A nanobody against a Micromonospora FAD:protein FMN transferase

The surface that this nanobody covered on the FAD:protein FMN transferase from Micromonospora combined helices, short stretches of strand and the loops between them. It offered nonpolar patches for packing, exposed backbone for hydrogen bonds, and charges of both signs.

Target sequence: MATTTEPGRRAWVEQVMGLPVSVHLRGPGVRDAAVAARVGAFFAELRAADDTFSTYRPDSVLGRLDGRSPDPATAEPAVREVVELCERARLRTDGRFDARRLPLPRGGVGFDPSGLVKGWAVARAARWLTDLPDHDVCLNAGGDVLLRAAPDRPAWRVGVEDPQRPGHLLDVLERASGAVATSGT

Starting nanobody: QVQLAESGGGLVQAGGSLRLSCAASGRWANGDDGGWFRQAPGKERDFVAGIKRQKQYRYYADSVKGRFTITRDNYKNTLYLQMDSLKPEDTAVYYCKGFDMQYQREFRLPVWGQGTLVTVSS

This is the structural model for those sequences.
């Protein structure tokens, strides 16, 4: 029987952007400070996205606009990117997605990209984890799951939570890589 | 495709209470925001209350804070708005908002109910 070195595993879970977000890593030295620092950077980037795009907070970048549209000439790059992505989504959906004039939580009508920002922020932050060449990643952001495992390593076993009974599983999926949405339906 | 149906509206005297319900046909996306909005005649649709997947994250318009409570029952797939100490200025059509996962990880489409009328008489 060949002895396989099963890679170490570690998990982190935080509440960010109003979601439970978990990171599971497999690989060498998962308990090292350098790996923990990358996971910290991943979560910090999610918090920075909330600092930019929260429509609930008066002190976010969008909150400070107080309903005004971002100015393309002065908007920071992340805001310009999200505005462009929202416009593309509007065109692709024939106006069913339209972030431009939505009722804002703090009053009035204005730019609200909330339907896009969470997925965008998670995908962007995931580079902190997926740029680890020797680690497999299972990232779960409120049911949006991103997986990566080397072809010669075990697939991830991902539980699909029952939206009717939190904490109970409907199914267990095995995936080596990919994206899975497990939102309630 | 998620469809939302509000109920619980009606005529009530100032100081009274109503409880609105929003039932989804299907299930809303796990981890998505739910919310209540209202539209008075001649006005744009205004935010009333929001709730994230983590139920401790609840948000209220200043005009309703302390009087309205948003709750969520994931088992019944239903969003609620308890409205206490109602005032004539709360008169409006109330809409719930959720999201459809039609475009999965790229973005989520907002979905609105058809609305339920709340009339508060003095």
């Amino acid at each position: 029987m060949a002895t396989t070195t099963e890679p170490g595993r570690r998990a982190w879970v935080e509440q960010v952007m109003g979601l439970p977000v978990s990171v599971h890593l497999r690989g060498p030295g998962v308990r090292d400070a350098a790996v923990a620092a990358r996971v910290g950077a991943f979560f910090a980037e999610l918090r920075a996205a909330d600092d930019t795009f929260s429509t609930y907070r008066p002190d976010s970048v969008l909150g400070r606009l107080d309903g005004r549209s971002p100015d393309p000439a002065t908007a920071e790059p992340a805001v310009r990117e999200v505005v462009e992505l929202c416009e593309r989504a509007r065109l692709r959906t024939d106006g069913r997605f339209d972030a431009r004039r939505l009722p804002l939580p703090r009053g009035g009508v204005g730019f609200d990209p909330s339907g896009l920002v969470k997925g965008w922020a998670v995908a962007r932050a995931a580079r902190w984890l997926t740029d680890l060449p020797d680690h497999d990643v299972c990232l779960n952001a409120g049911g949006d799951v991103l997986l990566r495992a080397a072809p010669d390593r075990p697939a991830w076993r991902v539980g699909v939570e029952d939206p009717q009974r939190p904490g109970h599983l409907l199914d267990v999926l095995e995936r080596a890589s990919g994206a899975v949405a497990t939102s309630g339906t | 495709q998620v469809q939302l149906a509000e109920s619980g509206g009606g005529l009530v005297q100032a100081g009274g209470s109503l409880r609105l319900s929003c039932a989804a046909s299907g299930r809303w996306a796990n981890g998505d925001d739910g919310g209540w909005f209202r539209q008075a005649p001649g006005k744009e649709r205004d935010f009333v209350a929001g709730i994230k997947r983590q139920k401790q994250y609840r948000y209220y318009a200043d005009s309703v804070k302390g009087r309205f409570t948003i709750t969520r029952d994931n088992y019944k797939n239903t969003l609620y708005l308890q409205m206490d100490s109602l005032k004539p200025e709360d008169t409006a059509v109330y809409y719930c908002k959720g999201f459809d996962m039609q475009y999965q990880r790229e973005f989520r489409l907002p979905v609105w109910g058809q609305g339920t009328l709340v009339t508060v008489s003095s």

All structures and binding outcomes here were computed, and experiments might show something different. Residues are numbered sequentially along each chain, without an antibody numbering scheme.

In the starting model, the nanobody's third binding loop, CDR3, laid Phe107 and Leu109 against target Thr93 and Phe97. CDR2 covered the target's Gln15 to Pro20 stretch and its Tyr56, while CDR1 reached target Lys118 and Gly184. Framework residues Phe37, Arg45 and Trp112 gathered around target Pro103. Each variant was made from and compared with the reference, meaning the best design so far, initially this starting nanobody.

1. The first variant had serine in place of Ala29, phenylalanine in place of Gln54 and aspartate in place of Arg108. Ala29 had no lasting contact, Gln54 hydrogen-bonded to target Gln15 and lay along Gly18 to Pro20, and Arg108 bonded to the backbone of target Ser114 and Gly115. The variant was predicted to bind far worse. It could not be placed reliably on the target. An acid near target Lys118 might have seemed attractive, but any benefit was apparently outweighed, perhaps by the loss of arginine's reach or the bulk of the new ring.

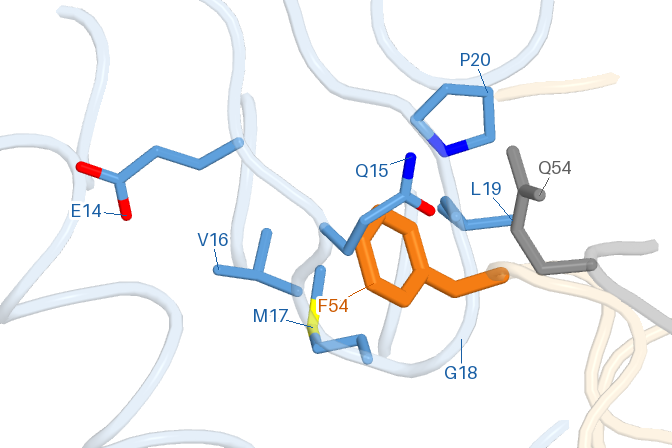
Phenylalanine in place of Gln54, overlaid on the reference pose near target Gln15 to Pro20, with the old side chain gray, the new one orange and target residues blue. In every panel, a dashed line is a polar contact in that particular model; the text follows the consensus of the predictions, so the two can differ.

2. Tyrosine went in place of both Asn30 and Phe99. Asn30 had only grazed the target, around Gly142, Glu161 and Thr182 to Gly184, and Phe99 had brushed target Gly115. Predicted binding was better, and this variant became the reference. Neither tyrosine made a steady contact, so the gain may have been indirect. In CDR1, Arg27 gained a salt bridge to target Asp162 and contact with Leu170, and Trp28 settled against target Pro163. Binder Arg108 also escaped the like charge of target Lys118, although Tyr103 lost its hydrogen bond to target Arg96.

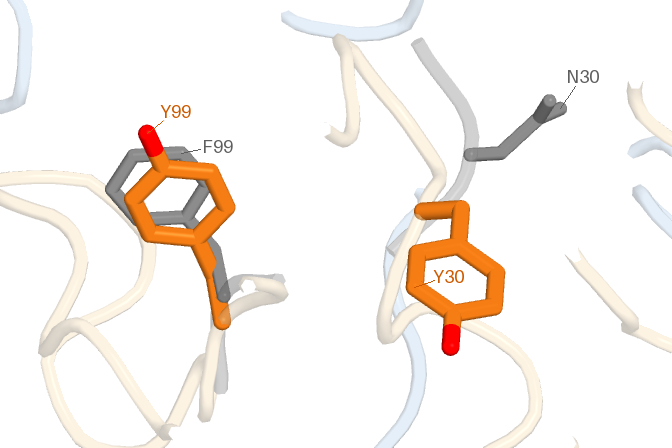
Tyrosines in place of Asn30 and Phe99, with no target residue close enough to be drawn.

3. Next came isoleucine in place of Trp28 and tyrosine in place of Asp32. Trp28 had rested against target Pro163, Leu170 and Thr182 to Gly184, hydrogen-bonding to the Thr182 backbone, while Asp32 formed a salt bridge with target Lys118. This pair was predicted to bind worse. Ile28 merely skimmed target Gln164, Tyr32 touched the lysine without pairing with its charge, and binder Arg27 lost its salt bridge. Giving up either the broad indole ring or the negative charge could have explained the decline.

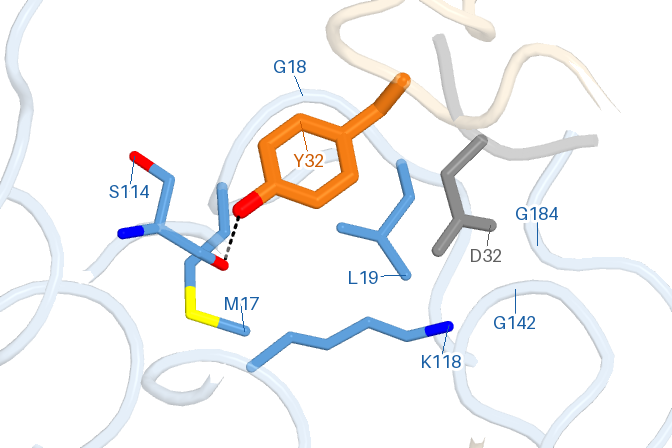
Tyrosine in place of Asp32, with target Lys118, Ser114 and Leu19.

4. This variant carried glutamine in place of Asp32, methionine in place of Tyr59 and phenylalanine in place of Gln104. The original residues had contacted target Lys118, Tyr56 and Ala181, respectively. It was predicted to bind far worse, and no dependable model of the complex emerged. Neutral glutamine could not keep the salt bridge and methionine removed a pairing of aromatic rings, but neither effect could be separated from that of the added phenylalanine.

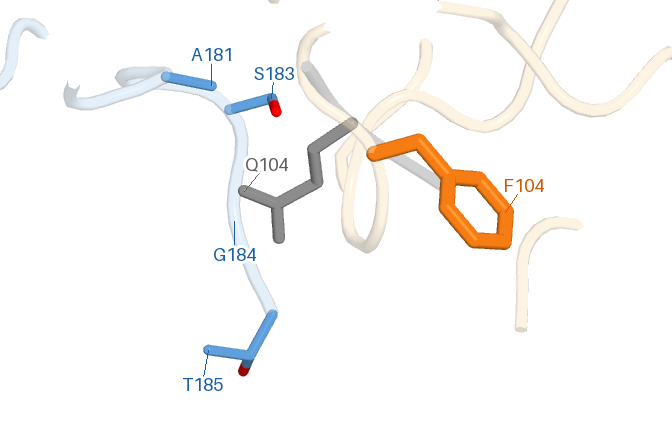
Phenylalanine in place of Gln104, overlaid on the reference pose beside target Ala181 and Ser183 to Thr185.

5. Arginine in place of Trp28 was combined with threonine in place of Lys52. The tryptophan had covered the patch around target Pro163 and Leu170, and the lysine had lain against target Gly18 and Tyr56. The prediction was for much worse binding, with the nanobody's position uncertain. A flexible, charged arginine was probably a poor match for that largely nonpolar patch, and threonine may have been too short to replace lysine.

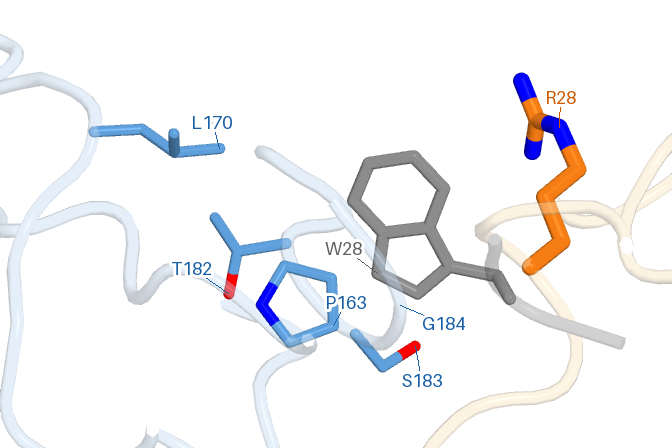
Arginine in place of Trp28, near target Pro163, Leu170 and Thr182 to Gly184.

6. Alanine stood in place of Asp32, the partner of target Lys118, and valine in place of Pro110, which had lightly touched target Arg96. The variant was predicted to bind far worse and gave no trustworthy pose. Every variant lacking Asp32 had now lost ground, suggesting that its charge mattered, although it was never changed alone. Removing proline may also have loosened CDR3.

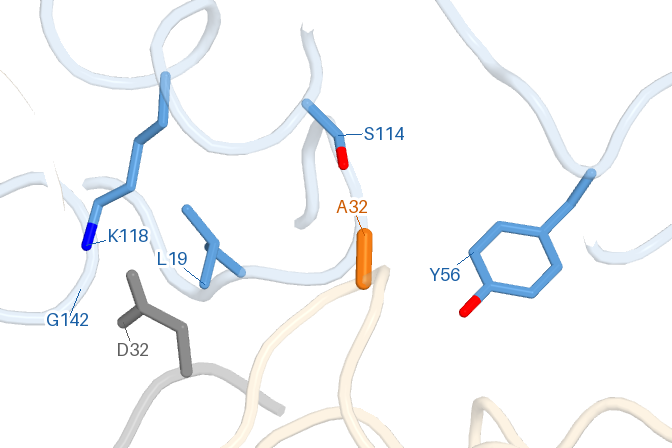
Alanine in place of Asp32, overlaid on the reference pose near target Lys118 and Ser114.

7. A single substitution put proline in place of Arg27, which had paired with target Asp162 and lain against Pro163, Gln164 and Leu170. Binding was predicted to be worse. Proline made only glancing contact with target Pro163 and Gln164. Binder Trp28 also slipped off target Leu170, and Gln54 lost its hydrogen bond to target Gln15. The cost may therefore have come from proline's constraint on the backbone as much as from the missing arginine.

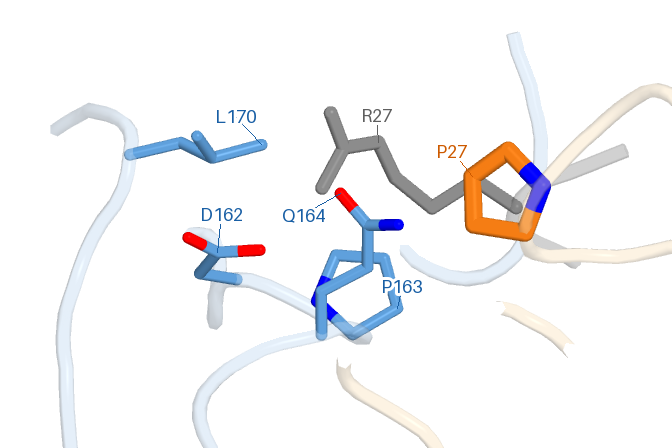
Proline in place of Arg27, with target Asp162 to Gln164 and Leu170.

8. Phenylalanine was tried in place of Arg108, whose backbone hydrogen-bonded to that of target Gly115. With this change alone, the nanobody was predicted to bind far worse and had no well-defined placement. Phenylalanine could in principle make the same backbone bond, so that contact did not explain the result. A rigid, nonpolar ring may have been unsuited to the polar surroundings, and the earlier aspartate variant was also consistent with a preference for arginine.

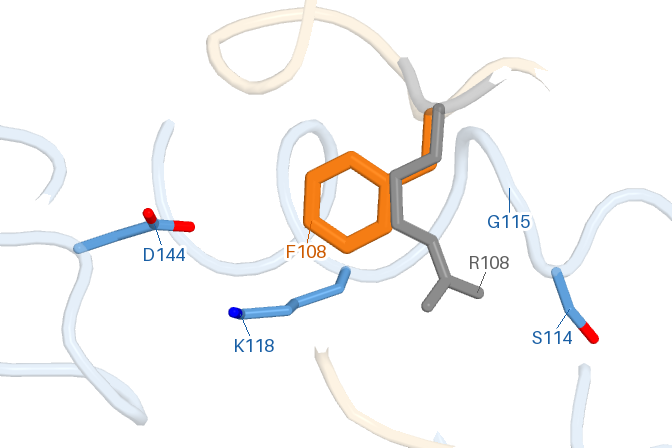
Phenylalanine in place of Arg108, among target Ser114, Gly115, Lys118 and Asp144.

9. CDR2 received isoleucine in place of Lys52 and phenylalanine in place of Gln54. Lys52 had touched target Gly18 and Tyr56, while Gln54 had bonded to target Gln15 and rested on Leu19 and Pro20. Much worse binding was predicted, and the new contacts could not be read reliably. A branched side chain and a rigid ring may have fitted poorly where two flexible, polar ones had been, though either could have been responsible.

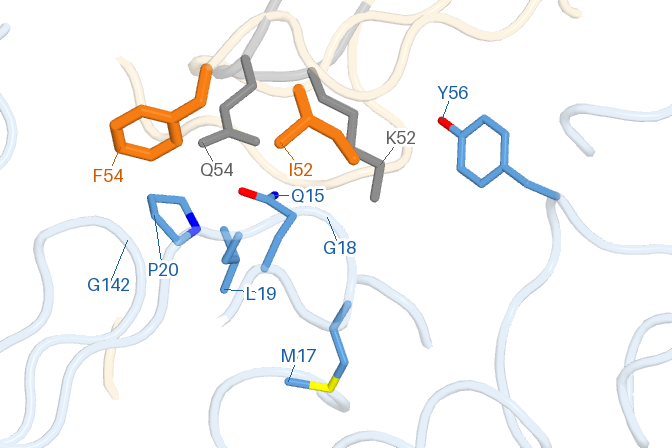
Isoleucine in place of Lys52 and phenylalanine in place of Gln54, near target Gln15, Gly18 to Pro20 and Tyr56.

10. Histidine went in place of Met101, a CDR3 residue that leaned on target Ser183. The variant was predicted to bind better and became the reference, keeping both earlier tyrosines. His101 preserved the packing and added a hydrogen bond to the serine. That bond was the likely source of the gain, since histidine's ring nitrogens are better partners for a small polar residue than methionine's sulfur.

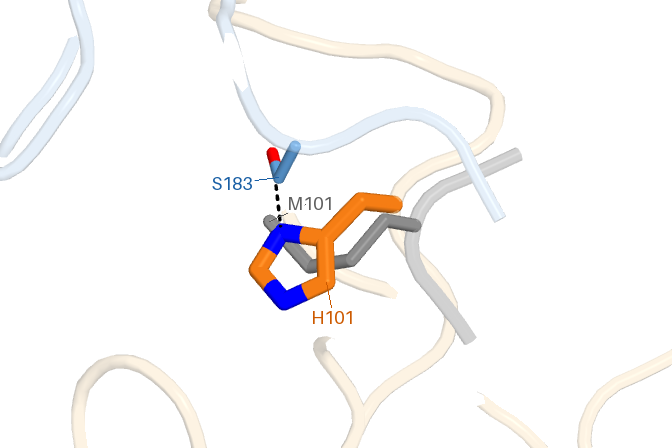
Histidine in place of Met101, beside target Ser183.

11. Valine in place of Tyr59 came with serine in place of Arg105. The tyrosine had met target Tyr56, and the arginine had stretched across target Asp144, Ala179 and Ala181. This combination was predicted to bind far worse, without a convincing bound arrangement. Both replacements were much shorter, so either may have left a gap at the interface.

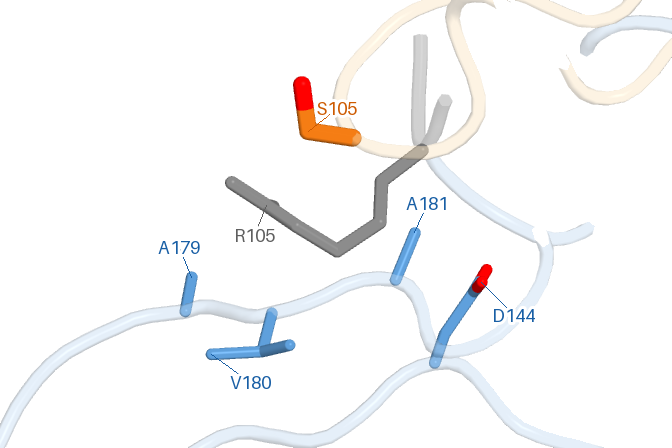
Serine in place of Arg105, overlaid on the reference pose with target Asp144 and Ala179 to Ala181.

12. This variant had asparagine in place of Lys52, phenylalanine in place of Gln54 and glutamate in place of Leu109. In the reference, Lys52 only brushed target Met17, Gly18 and Tyr56, Gln54 bonded to target Gln15, and Leu109 nestled against target Thr93, Arg96 and Phe97. Predicted binding was far worse, and the pose was unresolved. Burying a carboxylate against an aromatic ring was plausibly costly even with an arginine nearby, but the CDR2 substitutions could equally have contributed.

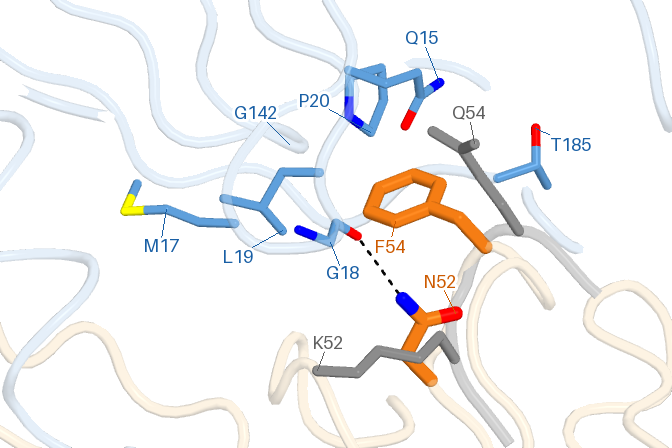
Asparagine in place of Lys52 and phenylalanine in place of Gln54, near target Gln15 and Met17 to Pro20.

13. Methionine went in place of Gly31, glutamine in place of Arg53 and leucine in place of Gln54. Gly31 had no stable contact, Arg53 touched target Pro20 and bonded to the Gly142 backbone, and Gln54 bonded to target Gln15. The variant was predicted to bind better, and all three substitutions passed into the reference. Met31 found no steady partner, while Gln53 kept the backbone bond and met target Leu19. Leu54 lay along target Gln15 and Gly18 to Pro20, forming a main-chain hydrogen bond with Gly18. Binder Gln56 now bonded to target Gln15 and Tyr30 reached target Ser183, although Arg27 lost its salt bridge and nearby packing. A closer fit of CDR2 probably outweighed those losses, but no single substitution could be credited.

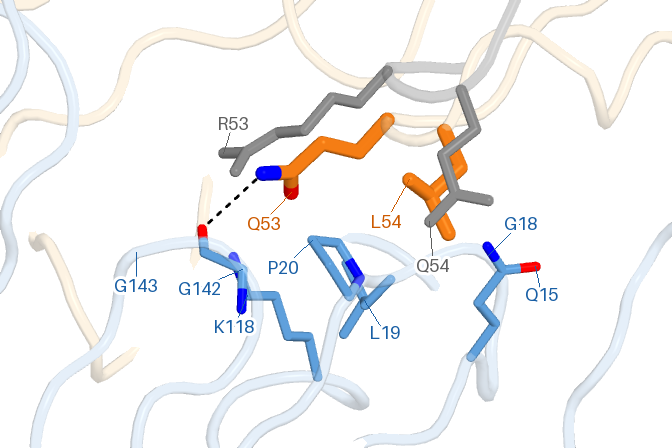
Glutamine in place of Arg53 and leucine in place of Gln54, with target Gln15, Gly18 to Pro20 and Gly142.

14. Asparagine in place of Lys52 was joined by arginine in place of Tyr59 and glutamine in place of Leu109. Lys52 had contacted target Gly18, Tyr59 target Tyr56, and Leu109 target Arg96 and Phe97. The nanobody was predicted to bind much worse and could not be positioned with confidence. Polar replacements probably gave up useful packing, in keeping with earlier variants at these positions, though none was changed in isolation.

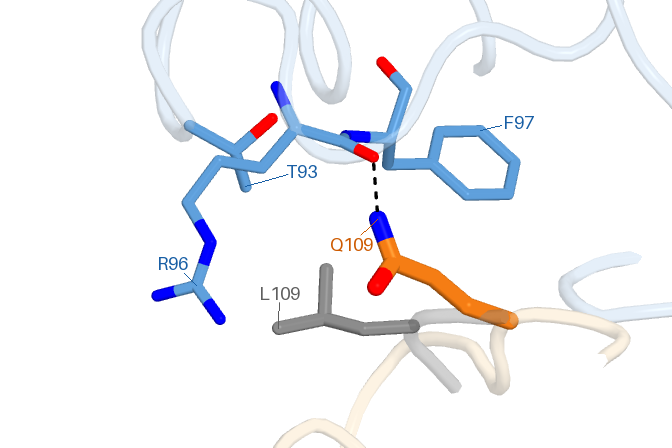
Glutamine in place of Leu109, beside target Thr93, Arg96 and Phe97.

15. Leucine was put in place of Gln104, which had no persistent target contact in this reference. The variant was predicted to bind far worse, with no reliable pose. The contacts offered no explanation. Since the earlier phenylalanine here also belonged to a poor variant, CDR3 may have needed a polar residue at this position to hold its shape.

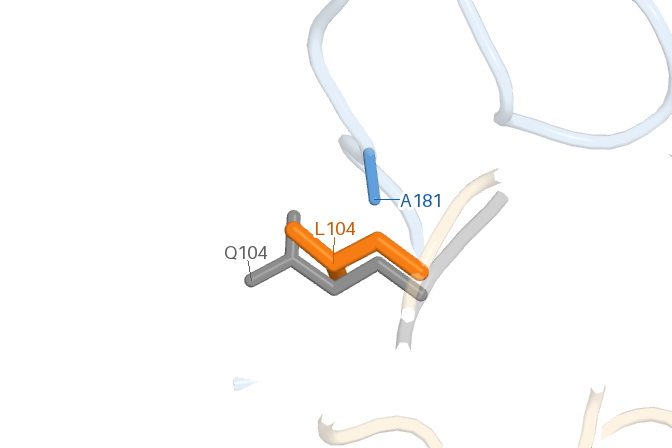
Leucine in place of Gln104, near target Ala181.

16. Asparagine went in place of Phe107, whose ring sat among target Ala89, Thr93, Phe97 and Leu116. Far worse binding was predicted, and no credible complex was obtained. A small, polar amide most likely could not fill the hydrophobic site that the ring had occupied.

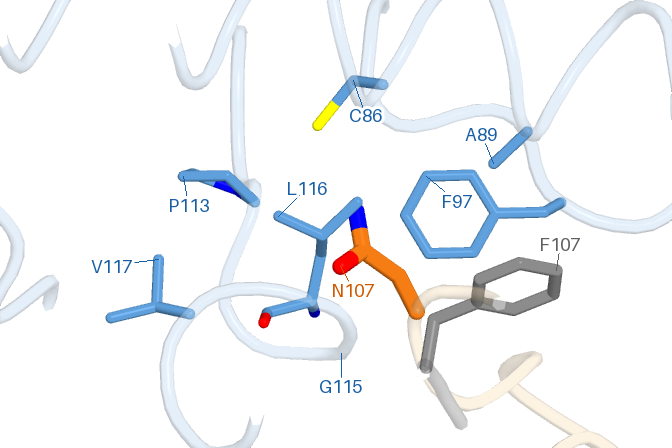
Asparagine in place of Phe107, overlaid on the reference pose among target Ala89, Phe97 and Leu116.

The best design overall was variant 13, which was predicted to bind far better than the start and had a confidently modelled interface. It carried Tyr30, Met31, Gln53, Leu54, Tyr99 and His101.

Final nanobody: QVQLAESGGGLVQAGGSLRLSCAASGRWAYMDDGGWFRQAPGKERDFVAGIKQLKQYRYYADSVKGRFTITRDNYKNTLYLQMDSLKPEDTAVYYCKGYDHQYQREFRLPVWGQGTLVTVSS

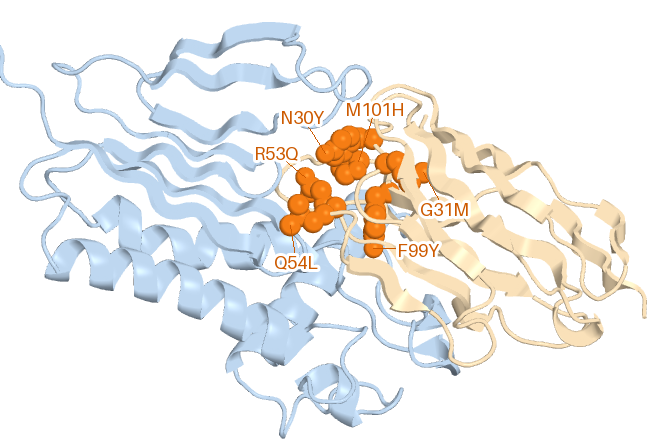
The whole final complex, with the target pale blue, the binder pale orange and the side chains that differ from the start as orange spheres.

Against this target, the predictions favored a hydrophobic CDR3 anchor, with Phe107 and probably Leu109 on the patch around target Phe97. Polar contacts surrounded it: Glu106 paired with target Arg92, Tyr103 bonded to target Arg96, and Arg108 held the backbone of target Ser114 and Gly115. Single substitutions supported keeping Phe107, Arg108 and Gln104. They also favored histidine at binder position 101, although its bond to target Ser183 was not among the final contacts.

In CDR2, the predictions favored glutamine at 53 and leucine at 54, taken together, for backbone hydrogen bonds and packing around target Leu19. Aromatic side chains covered other patches, with binder Phe47 and Tyr59 on target Tyr56, and Phe37 and Trp112 on target Pro103. Evidence for keeping the binder's broad Trp28, acidic Asp32, aromatic Tyr59 and long Lys52 and Arg105 came only from combined substitutions. The changes to avoid in the binder, as predicted, were polar residues in the hydrophobic anchor, nonpolar ones at 104 or 108, proline at 27 and, less certainly, phenylalanine at 54.